# Shaping an antibody against a gramicidin synthase carrier domain

Our target is the carrier domain of linear gramicidin synthase subunit C from Brevibacillus parabrevis: APRTPTEEMVANIWAQLLSVEKIGVHDDFFERGGHSLLATQAISRLRQAFGVELPLRMLFDHPTTAAISTQIASLL

Our starting binder is this antibody Fv: VH: QVQLVQSGAEVKKPGASVKVSCKASGYTFTSYFLNWVRQAPGQGLEWMGDIFPGIGETQYDKKFQGRVTMTRDTSISTAYMELSRLRSDDTAVYYCAREEIYLGRLLGLDVWGQGTTVTVSS VL: DIQMTQSPSFLSASVGDRVTITCRASQGISKRLAWYQQKPEKAPKRLIYAASNLQSGVPSRFSGSGSGTEFTLTISSLQPEDFATYYCQQVAKLPSTFGQGTKLEIK

The predicted pose of the binder on its target:
Amino acid sequence: APRTPTEEMVANIWAQLLSVEKIGVHDDFFERGGHSLLATQAISRLRQAFGVELPLRMLFDHPTTAAISTQIASLL
Amino acid sequence: QVQLVQSGAEVKKPGASVKVSCKASGYTFTSYFLNWVRQAPGQGLEWMGDIFPGIGETQYDKKFQGRVTMTRDTSISTAYMELSRLRSDDTAVYYCAREEIYLGRLLGLDVWGQGTTVTVSS
Amino acid sequence: DIQMTQSPSFLSASVGDRVTITCRASQGISKRLAWYQQKPEKAPKRLIYAASNLQSGVPSRFSGSGSGTEFTLTISSLQPEDFATYYCQQVAKLPSTFGQGTKLEIK
């Protein structure tokens, strides 16, 4: 389960894009059905939601809710 | 078959710019990072930056920031690297290379262009 | 930046020898490492991805191992066509970086 507001928001975005009901904080975006097109949409939503300049590459390097949330927090 | 074909050799003077093209075929151009790597004579491989052609987003090594521009034209599956204010130490072979992706994992450069020799001489 | 250090820089060996090239990362990179072979006047060719997975079409005498900061490329029985320069590359963090290369000469 998400442990922070940042993780909760990321998990919700993942769940919406992947058409699943729930996303765990260690679930990998790509292992849960993500692909390059969805990755570009995910980054767009994260940039909008958090107001940060999050590079697309960051999702490929940090594909879990927990990992990408840590990166987002460092940019806030 | 996956293939990257680069433009031909260039001879330039210091202060000029060079633009190298890289035409992709045999795969979905917009779905993979494309990297630019150079190699000066007798030297090792040097990563310059990448582009994700689907949205045109780039990342550059800070060494080239301000002098390099990477672009693409998705209608012809072609990427470009332009390096400005050339110096003699920019003499190198410039490669484009596709970064393999599997289940979101970046696995290194599985397909390389043939290389473009750029010579900068006074 | 993550520095990649290869050893040795030069290696001379005989056909049939077992050859080992090492690559050391300045920070942990898990298994996010690739190995390349480059012959003179040619583009590099990927041999190994994810530290230990052999690229399709690469002879089985090539193998890779390691995780974290220490990695090896092994050629179990050196052939004349293995004359080349070998590079490692970390793909864990930008800027992506290569080792300085190992030039292998066949005696």

The site is largely helical. The antibody covers target Thr40, Leu56 and Phe60, pairs charges with Glu31, Arg47 and Arg57, and hydrogen-bonds to Ser36 and the backbone of Asp61. I label antibody residues HC for heavy chain or LC for light chain, and target residues carry neither label. Numbering runs sequentially along each chain.

Every structure and binding effect here is computed, and nothing is measured. Each trial modifies the current lead, the best design so far, and is compared with it.

## Trial 1

We begin with HC phenylalanine 52 to tyrosine, which scores below the starting design. Either ring rests against target Thr40 and Leu56, and HC Glu57 even gains contact with target Pro55. The contacts don't explain the drop, though the added hydroxyl may be costly to bury.

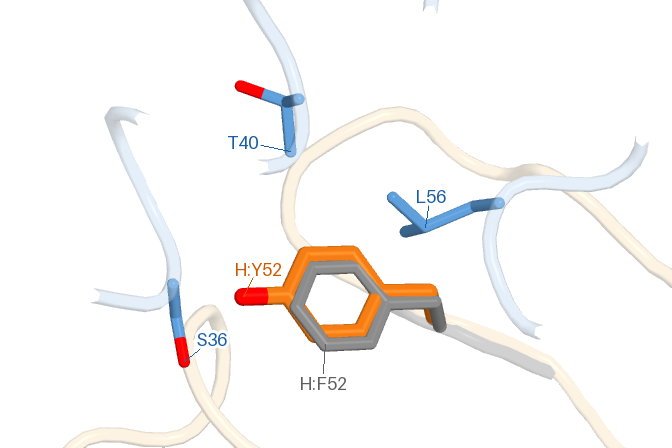
HC phenylalanine 52 to tyrosine, with the old side chain gray, the new one orange, and target Ser36, Thr40 and Leu56 blue. Throughout, dashed lines are the polar contacts of just the one model drawn; some don't hold up in repeat predictions, and the text doesn't count them.

## Trial 2

Next come HC serine 31 to glutamate and HC phenylalanine 33 to tyrosine. The pair scores about level, so we keep the starting design.

HC 31 retains its hydrogen bond to target Ser36, which uses the antibody's backbone. HC Tyr33 keeps target Phe60 but gives up Leu56 and Arg57. Elsewhere, HC Ile55 picks up target Leu56 and HC Glu57 picks up Pro55, while HC Glu99 loses its salt bridge to Arg57 and LC Arg32 its bond to Asp61. These gains and losses may cancel.

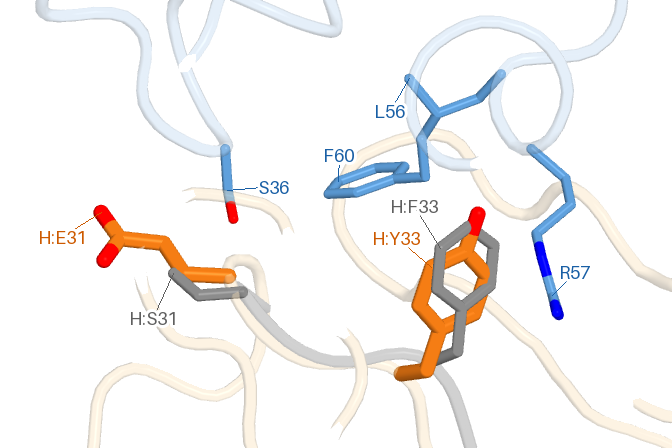
HC serine 31 to glutamate and phenylalanine 33 to tyrosine, with target Ser36, Leu56, Arg57 and Phe60.

## Trial 3

Now take HC phenylalanine 33 to isoleucine with LC alanine 92 to histidine. The calculation strongly disfavors this and cannot place the antibody reliably. In the current lead, HC Phe33 spans target Leu56, Arg57 and Phe60, while LC Ala92 only grazes Arg57 and Asp61. I suspect the lost ring, but the histidine could also interfere.

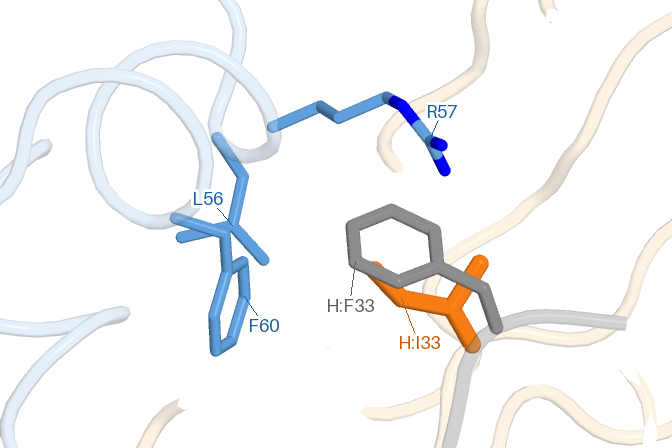
HC phenylalanine 33 to isoleucine, with target Leu56, Arg57 and Phe60.

## Trial 4

HC phenylalanine 33 to leucine, together with HC isoleucine 101 to threonine, scores far below the current lead. No dependable complex emerges. Both original residues lie against target Phe60, so removing one's ring and making the other smaller and more polar plausibly strips away its hydrophobic cover.

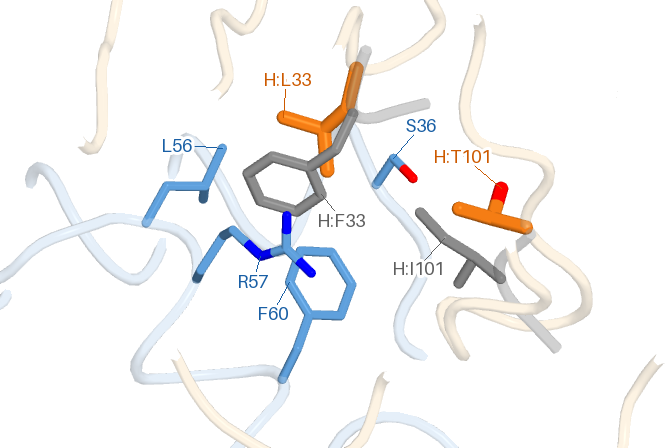
HC phenylalanine 33 to leucine and isoleucine 101 to threonine, with target Leu56, Arg57 and Phe60.

## Trial 5

What about HC phenylalanine 33 to valine plus HC isoleucine 55 to histidine? It is heavily disfavored, and the binding geometry is uncertain. Valine probably lacks the ring's reach, while histidine brings polarity where isoleucine met target Thr40. We cannot separate the two effects.

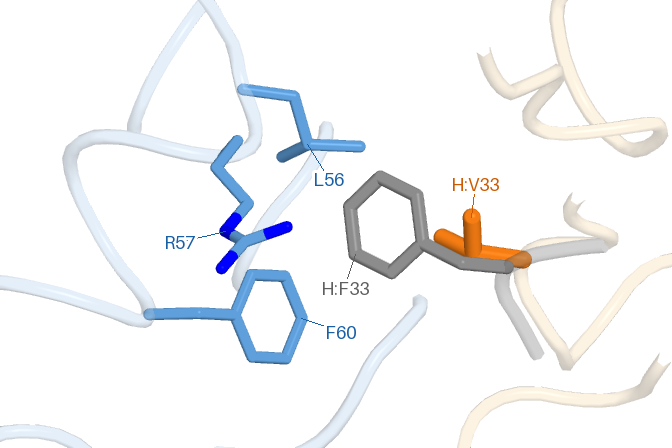
HC phenylalanine 33 to valine, laid onto the earlier design's pose, with target Leu56, Arg57 and Phe60.

## Trial 6

In the third HC binding loop, we change glycine 104 to tyrosine and leucine 106 to glutamate. The variant scores far below the current lead, without a trustworthy placement. HC Gly104 had skimmed target Phe30 and Phe60, and HC Leu106 had leaned on Arg57 and Phe60. You might expect glutamate to suit the arginine, but its charge would also sit beside a hydrophobic ring, and the tyrosine may not fit.

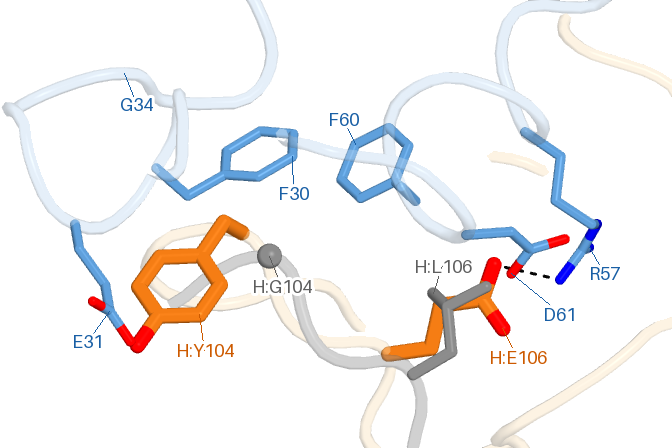
HC glycine 104 to tyrosine and leucine 106 to glutamate, with target Phe30, Arg57 and Phe60.

## Trial 7

Here we have HC serine 31 to leucine and HC aspartate 50 to phenylalanine. The calculation favors the pair, and both go into the current lead.

HC Leu31 keeps the backbone bond to target Ser36 and adds packing against Ser36 and Leu37. HC Phe50 replaces a salt bridge to target Arg57 with ring contact, a familiar partnership for arginine. The salt bridge from HC Glu99 to Arg57 disappears too, as does the bond from LC Arg32 to Asp61. Added packing apparently outweighs those polar losses, although neither substitution can claim sole credit.

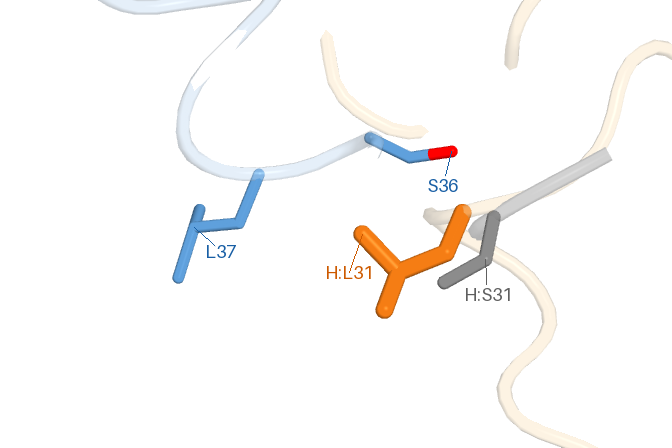
HC serine 31 to leucine, with target Ser36 and Leu37.

## Trial 8

Combining HC leucine 103 to valine with LC arginine 32 to lysine scores above the current lead, and we carry both forward. Where HC Leu103 only brushed target Phe30, the shorter, branched valine settles against Phe30 and Glu31. LC 32 has no persistent target contact before or after. That points toward the valine, without isolating it.

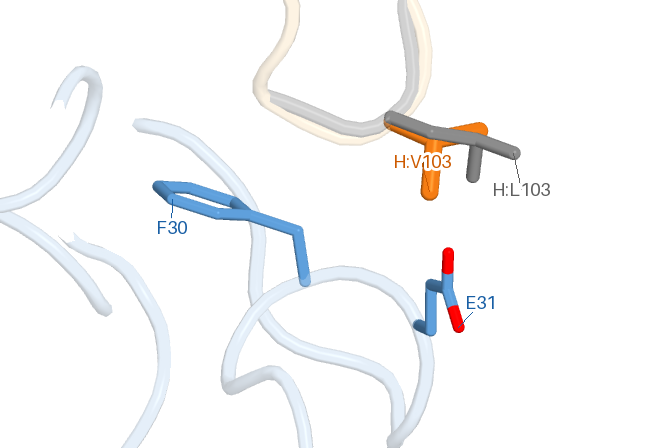
HC leucine 103 to valine, with target Phe30 and Glu31.

## Trial 9

LC asparagine 53 to serine is neither favored nor disfavored, and we leave it behind. Neither side chain steadily engages the target. Elsewhere, HC Arg105 loses its salt bridge to target Glu31, suggesting that this pairing contributes little.

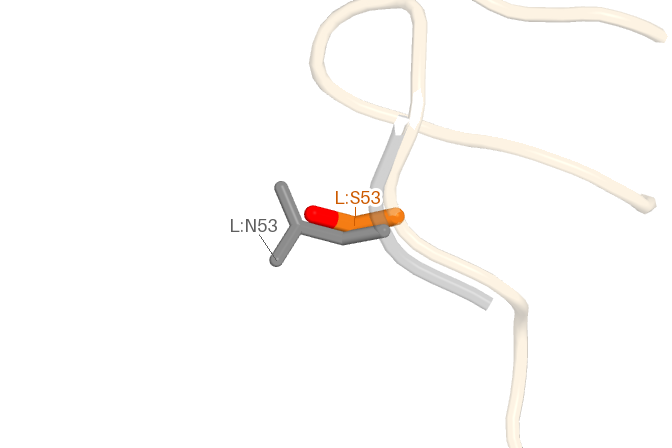
LC asparagine 53 to serine, with no target residue near enough to draw.

## Trial 10

With LC alanine 92 to leucine, the design scores about the same, so the current lead stands. A glancing contact with target Arg57 becomes a hydrogen bond from the antibody's backbone, but HC Leu106 comes away from target Phe60. One change may offset the other.

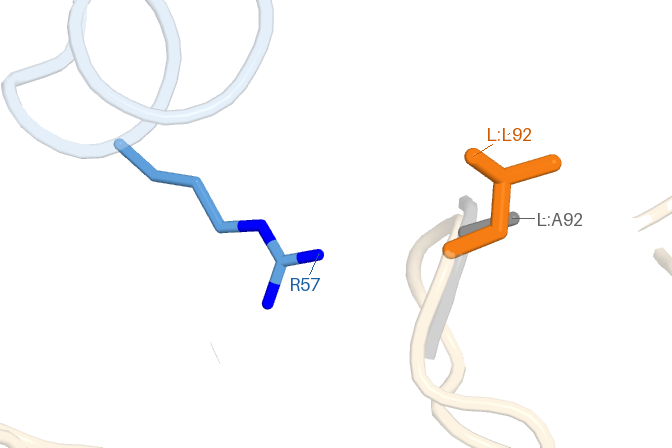
LC alanine 92 to leucine, with target Arg57.

## Trial 11

HC glycine 104 to valine and HC leucine 106 to aspartate are, together, strongly disfavored by the calculation. Lacking a reliable structure, we reason from the old contacts. Valine may crowd target Phe30 and Phe60, while aspartate offers a short, charged group where leucine covered Arg57 and Phe60.

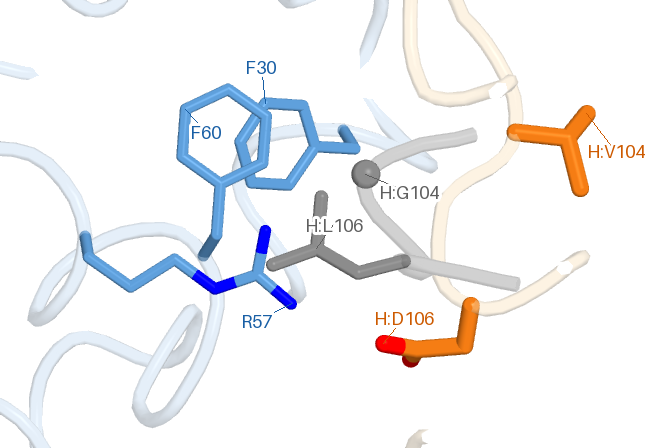
HC glycine 104 to valine and leucine 106 to aspartate, with target Phe30, Arg57 and Phe60.

## Trial 12

Consider HC phenylalanine 33 to glutamate with HC valine 103 to histidine. This scores far below the current lead, leaving the complex unresolved. Glutamate could in principle pair with target Arg57, but seems a poor replacement for a ring against Leu56 and Phe60. Histidine may also disturb the fit at target Phe30 and Glu31.

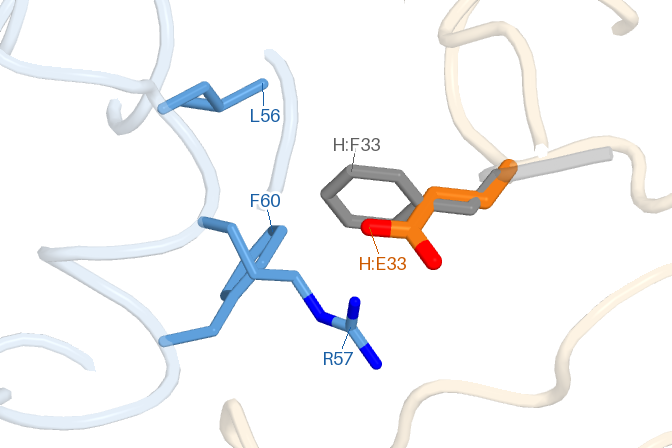
HC phenylalanine 33 to glutamate, with target Leu56, Arg57 and Phe60.

## Trial 13

We turn to HC leucine 31 to isoleucine and HC phenylalanine 50 to lysine. The calculation disfavors them by a wide margin and finds no convincing arrangement. Lysine would replace the ring beside target Arg57 with a like charge, so repulsion is plausible. Isoleucine's different branching might also fit target Ser36 and Leu37 less well.

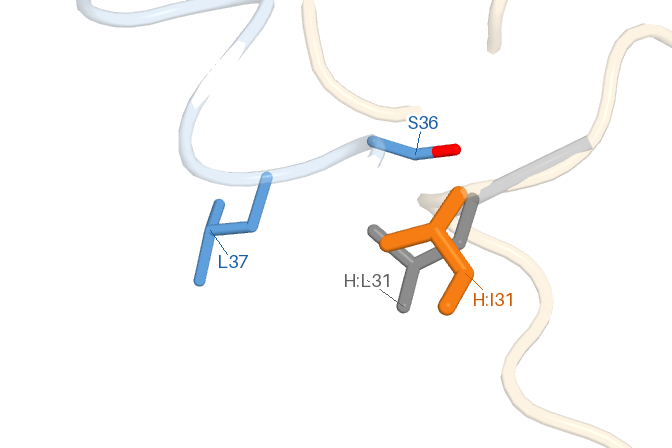
HC leucine 31 to isoleucine, with target Ser36 and Leu37.

## Trial 14

On its own, HC glycine 104 to phenylalanine scores far below the current lead, and the antibody's position becomes uncertain. The glycine makes only faint contact with target Phe30 and Phe60, so another ring sounds attractive. I infer that there is no room for it, or that the loop needs glycine's backbone freedom.

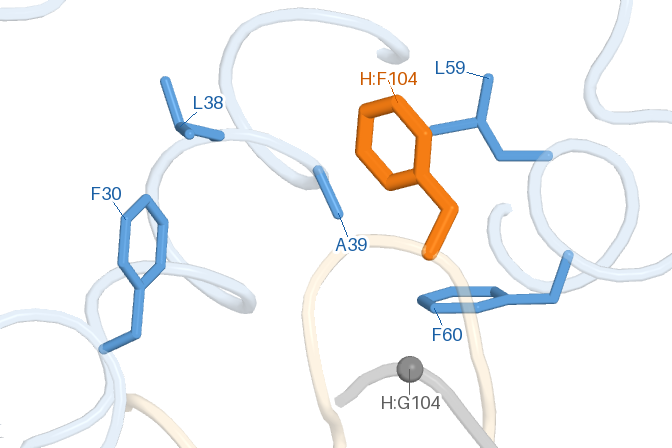
HC glycine 104 to phenylalanine, with target Phe30, Leu38, Ala39, Leu59 and Phe60.

## Trial 15

Now we pair HC phenylalanine 50 to tyrosine with HC glutamate 57 to tryptophan. The result is strongly disfavored, with no secure binding mode. HC Glu57 had formed a salt bridge with target Arg47 and a hydrogen bond to the Leu56 backbone, and tryptophan has no carboxylate to reproduce them. The new hydroxyl near target Arg57 could contribute as well.

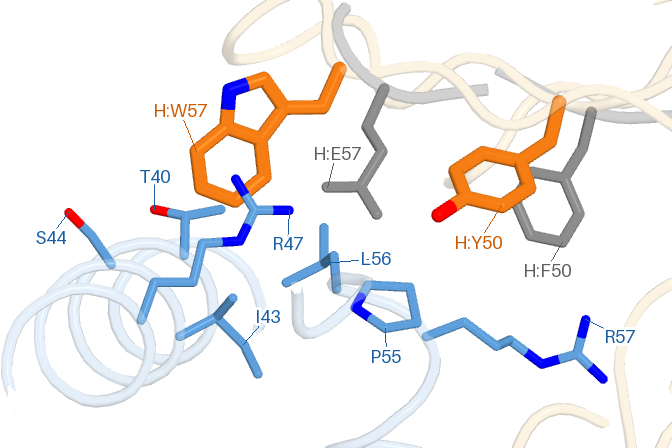
HC phenylalanine 50 to tyrosine and glutamate 57 to tryptophan, with target Arg47, Leu56 and Arg57.

## Trial 16

LC valine 91 to asparagine scores far above the current lead and is carried forward. Valine bonded to target Arg57 through its backbone alone. Asparagine keeps that bond and adds a side-chain hydrogen bond, its amide oxygen being a natural acceptor for arginine. This substitution earns the credit by itself, and the added bond is the likely reason.

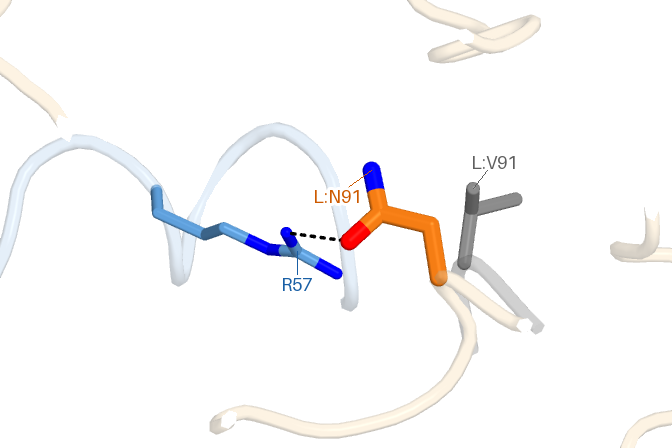
LC valine 91 to asparagine, with target Arg57.

## Trial 17

Take HC glutamate 57 to valine with HC glycine 104 to tryptophan. The calculation heavily disfavors the pair and yields no reliable complex. Valine cannot make glutamate's polar links to target Arg47 and Leu56, and tryptophan puts great bulk where there was no side chain. Either could account for the drop.

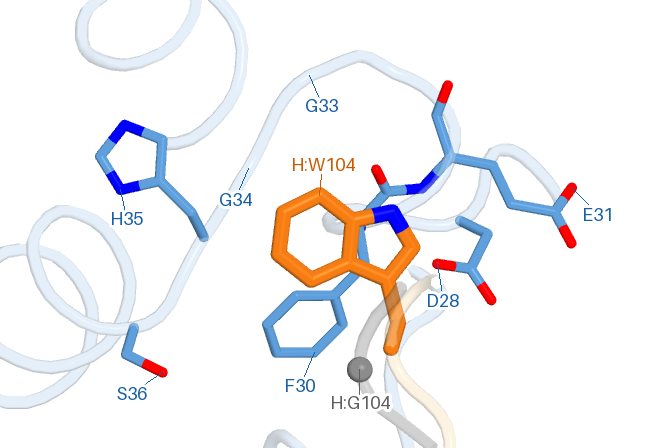
HC glycine 104 to tryptophan, laid onto the earlier design's pose, with target Phe30, Glu31, His35 and Ser36.

## The resulting design and its lessons

The best design overall comes from trial 16: VH: QVQLVQSGAEVKKPGASVKVSCKASGYTFTLYFLNWVRQAPGQGLEWMGFIFPGIGETQYDKKFQGRVTMTRDTSISTAYMELSRLRSDDTAVYYCAREEIYVGRLLGLDVWGQGTTVTVSS VL: DIQMTQSPSFLSASVGDRVTITCRASQGISKKLAWYQQKPEKAPKRLIYAASNLQSGVPSRFSGSGSGTEFTLTISSLQPEDFATYYCQQNAKLPSTFGQGTKLEIK

It carries HC serine 31 to leucine, aspartate 50 to phenylalanine and leucine 103 to valine, plus LC arginine 32 to lysine and valine 91 to asparagine. It scores far above the start, and its interface is predicted with confidence.

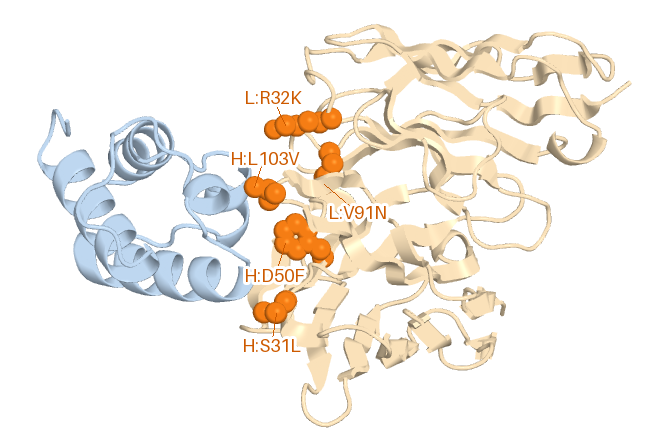
The final complex, with the target pale blue, the binder pale orange, and side chains that differ from the start as orange spheres.

So what does this target want? The predictions favor surrounding target Arg57 with packing and neutral hydrogen-bond partners. HC Phe33, HC Phe50, HC Leu106 and LC Leu94 supply the packing, and LC Asn91 supplies the bonds. Salt bridges to this arginine appear dispensable, whereas the best design keeps acidic HC Glu57 opposite target Arg47.

Around that center, the predictions favor hydrophobic cover: HC Phe52 and Ile55 over target Thr40 and Leu56, and HC Phe33, Ile101 and Leu106 over target Phe60. HC Leu31 extends the contact to target Leu37, and HC Val103 to target Phe30, though each arrived with a second substitution.

They argue against tyrosine at HC 52 and bulk at HC 104, where every variant lacking glycine is strongly disfavored. The remaining cautions rest on paired substitutions and are less certain: avoid a positive charge at HC 50, an acid at HC 106, and the loss of either the carboxylate at HC 57 or the aromatic ring at HC 33.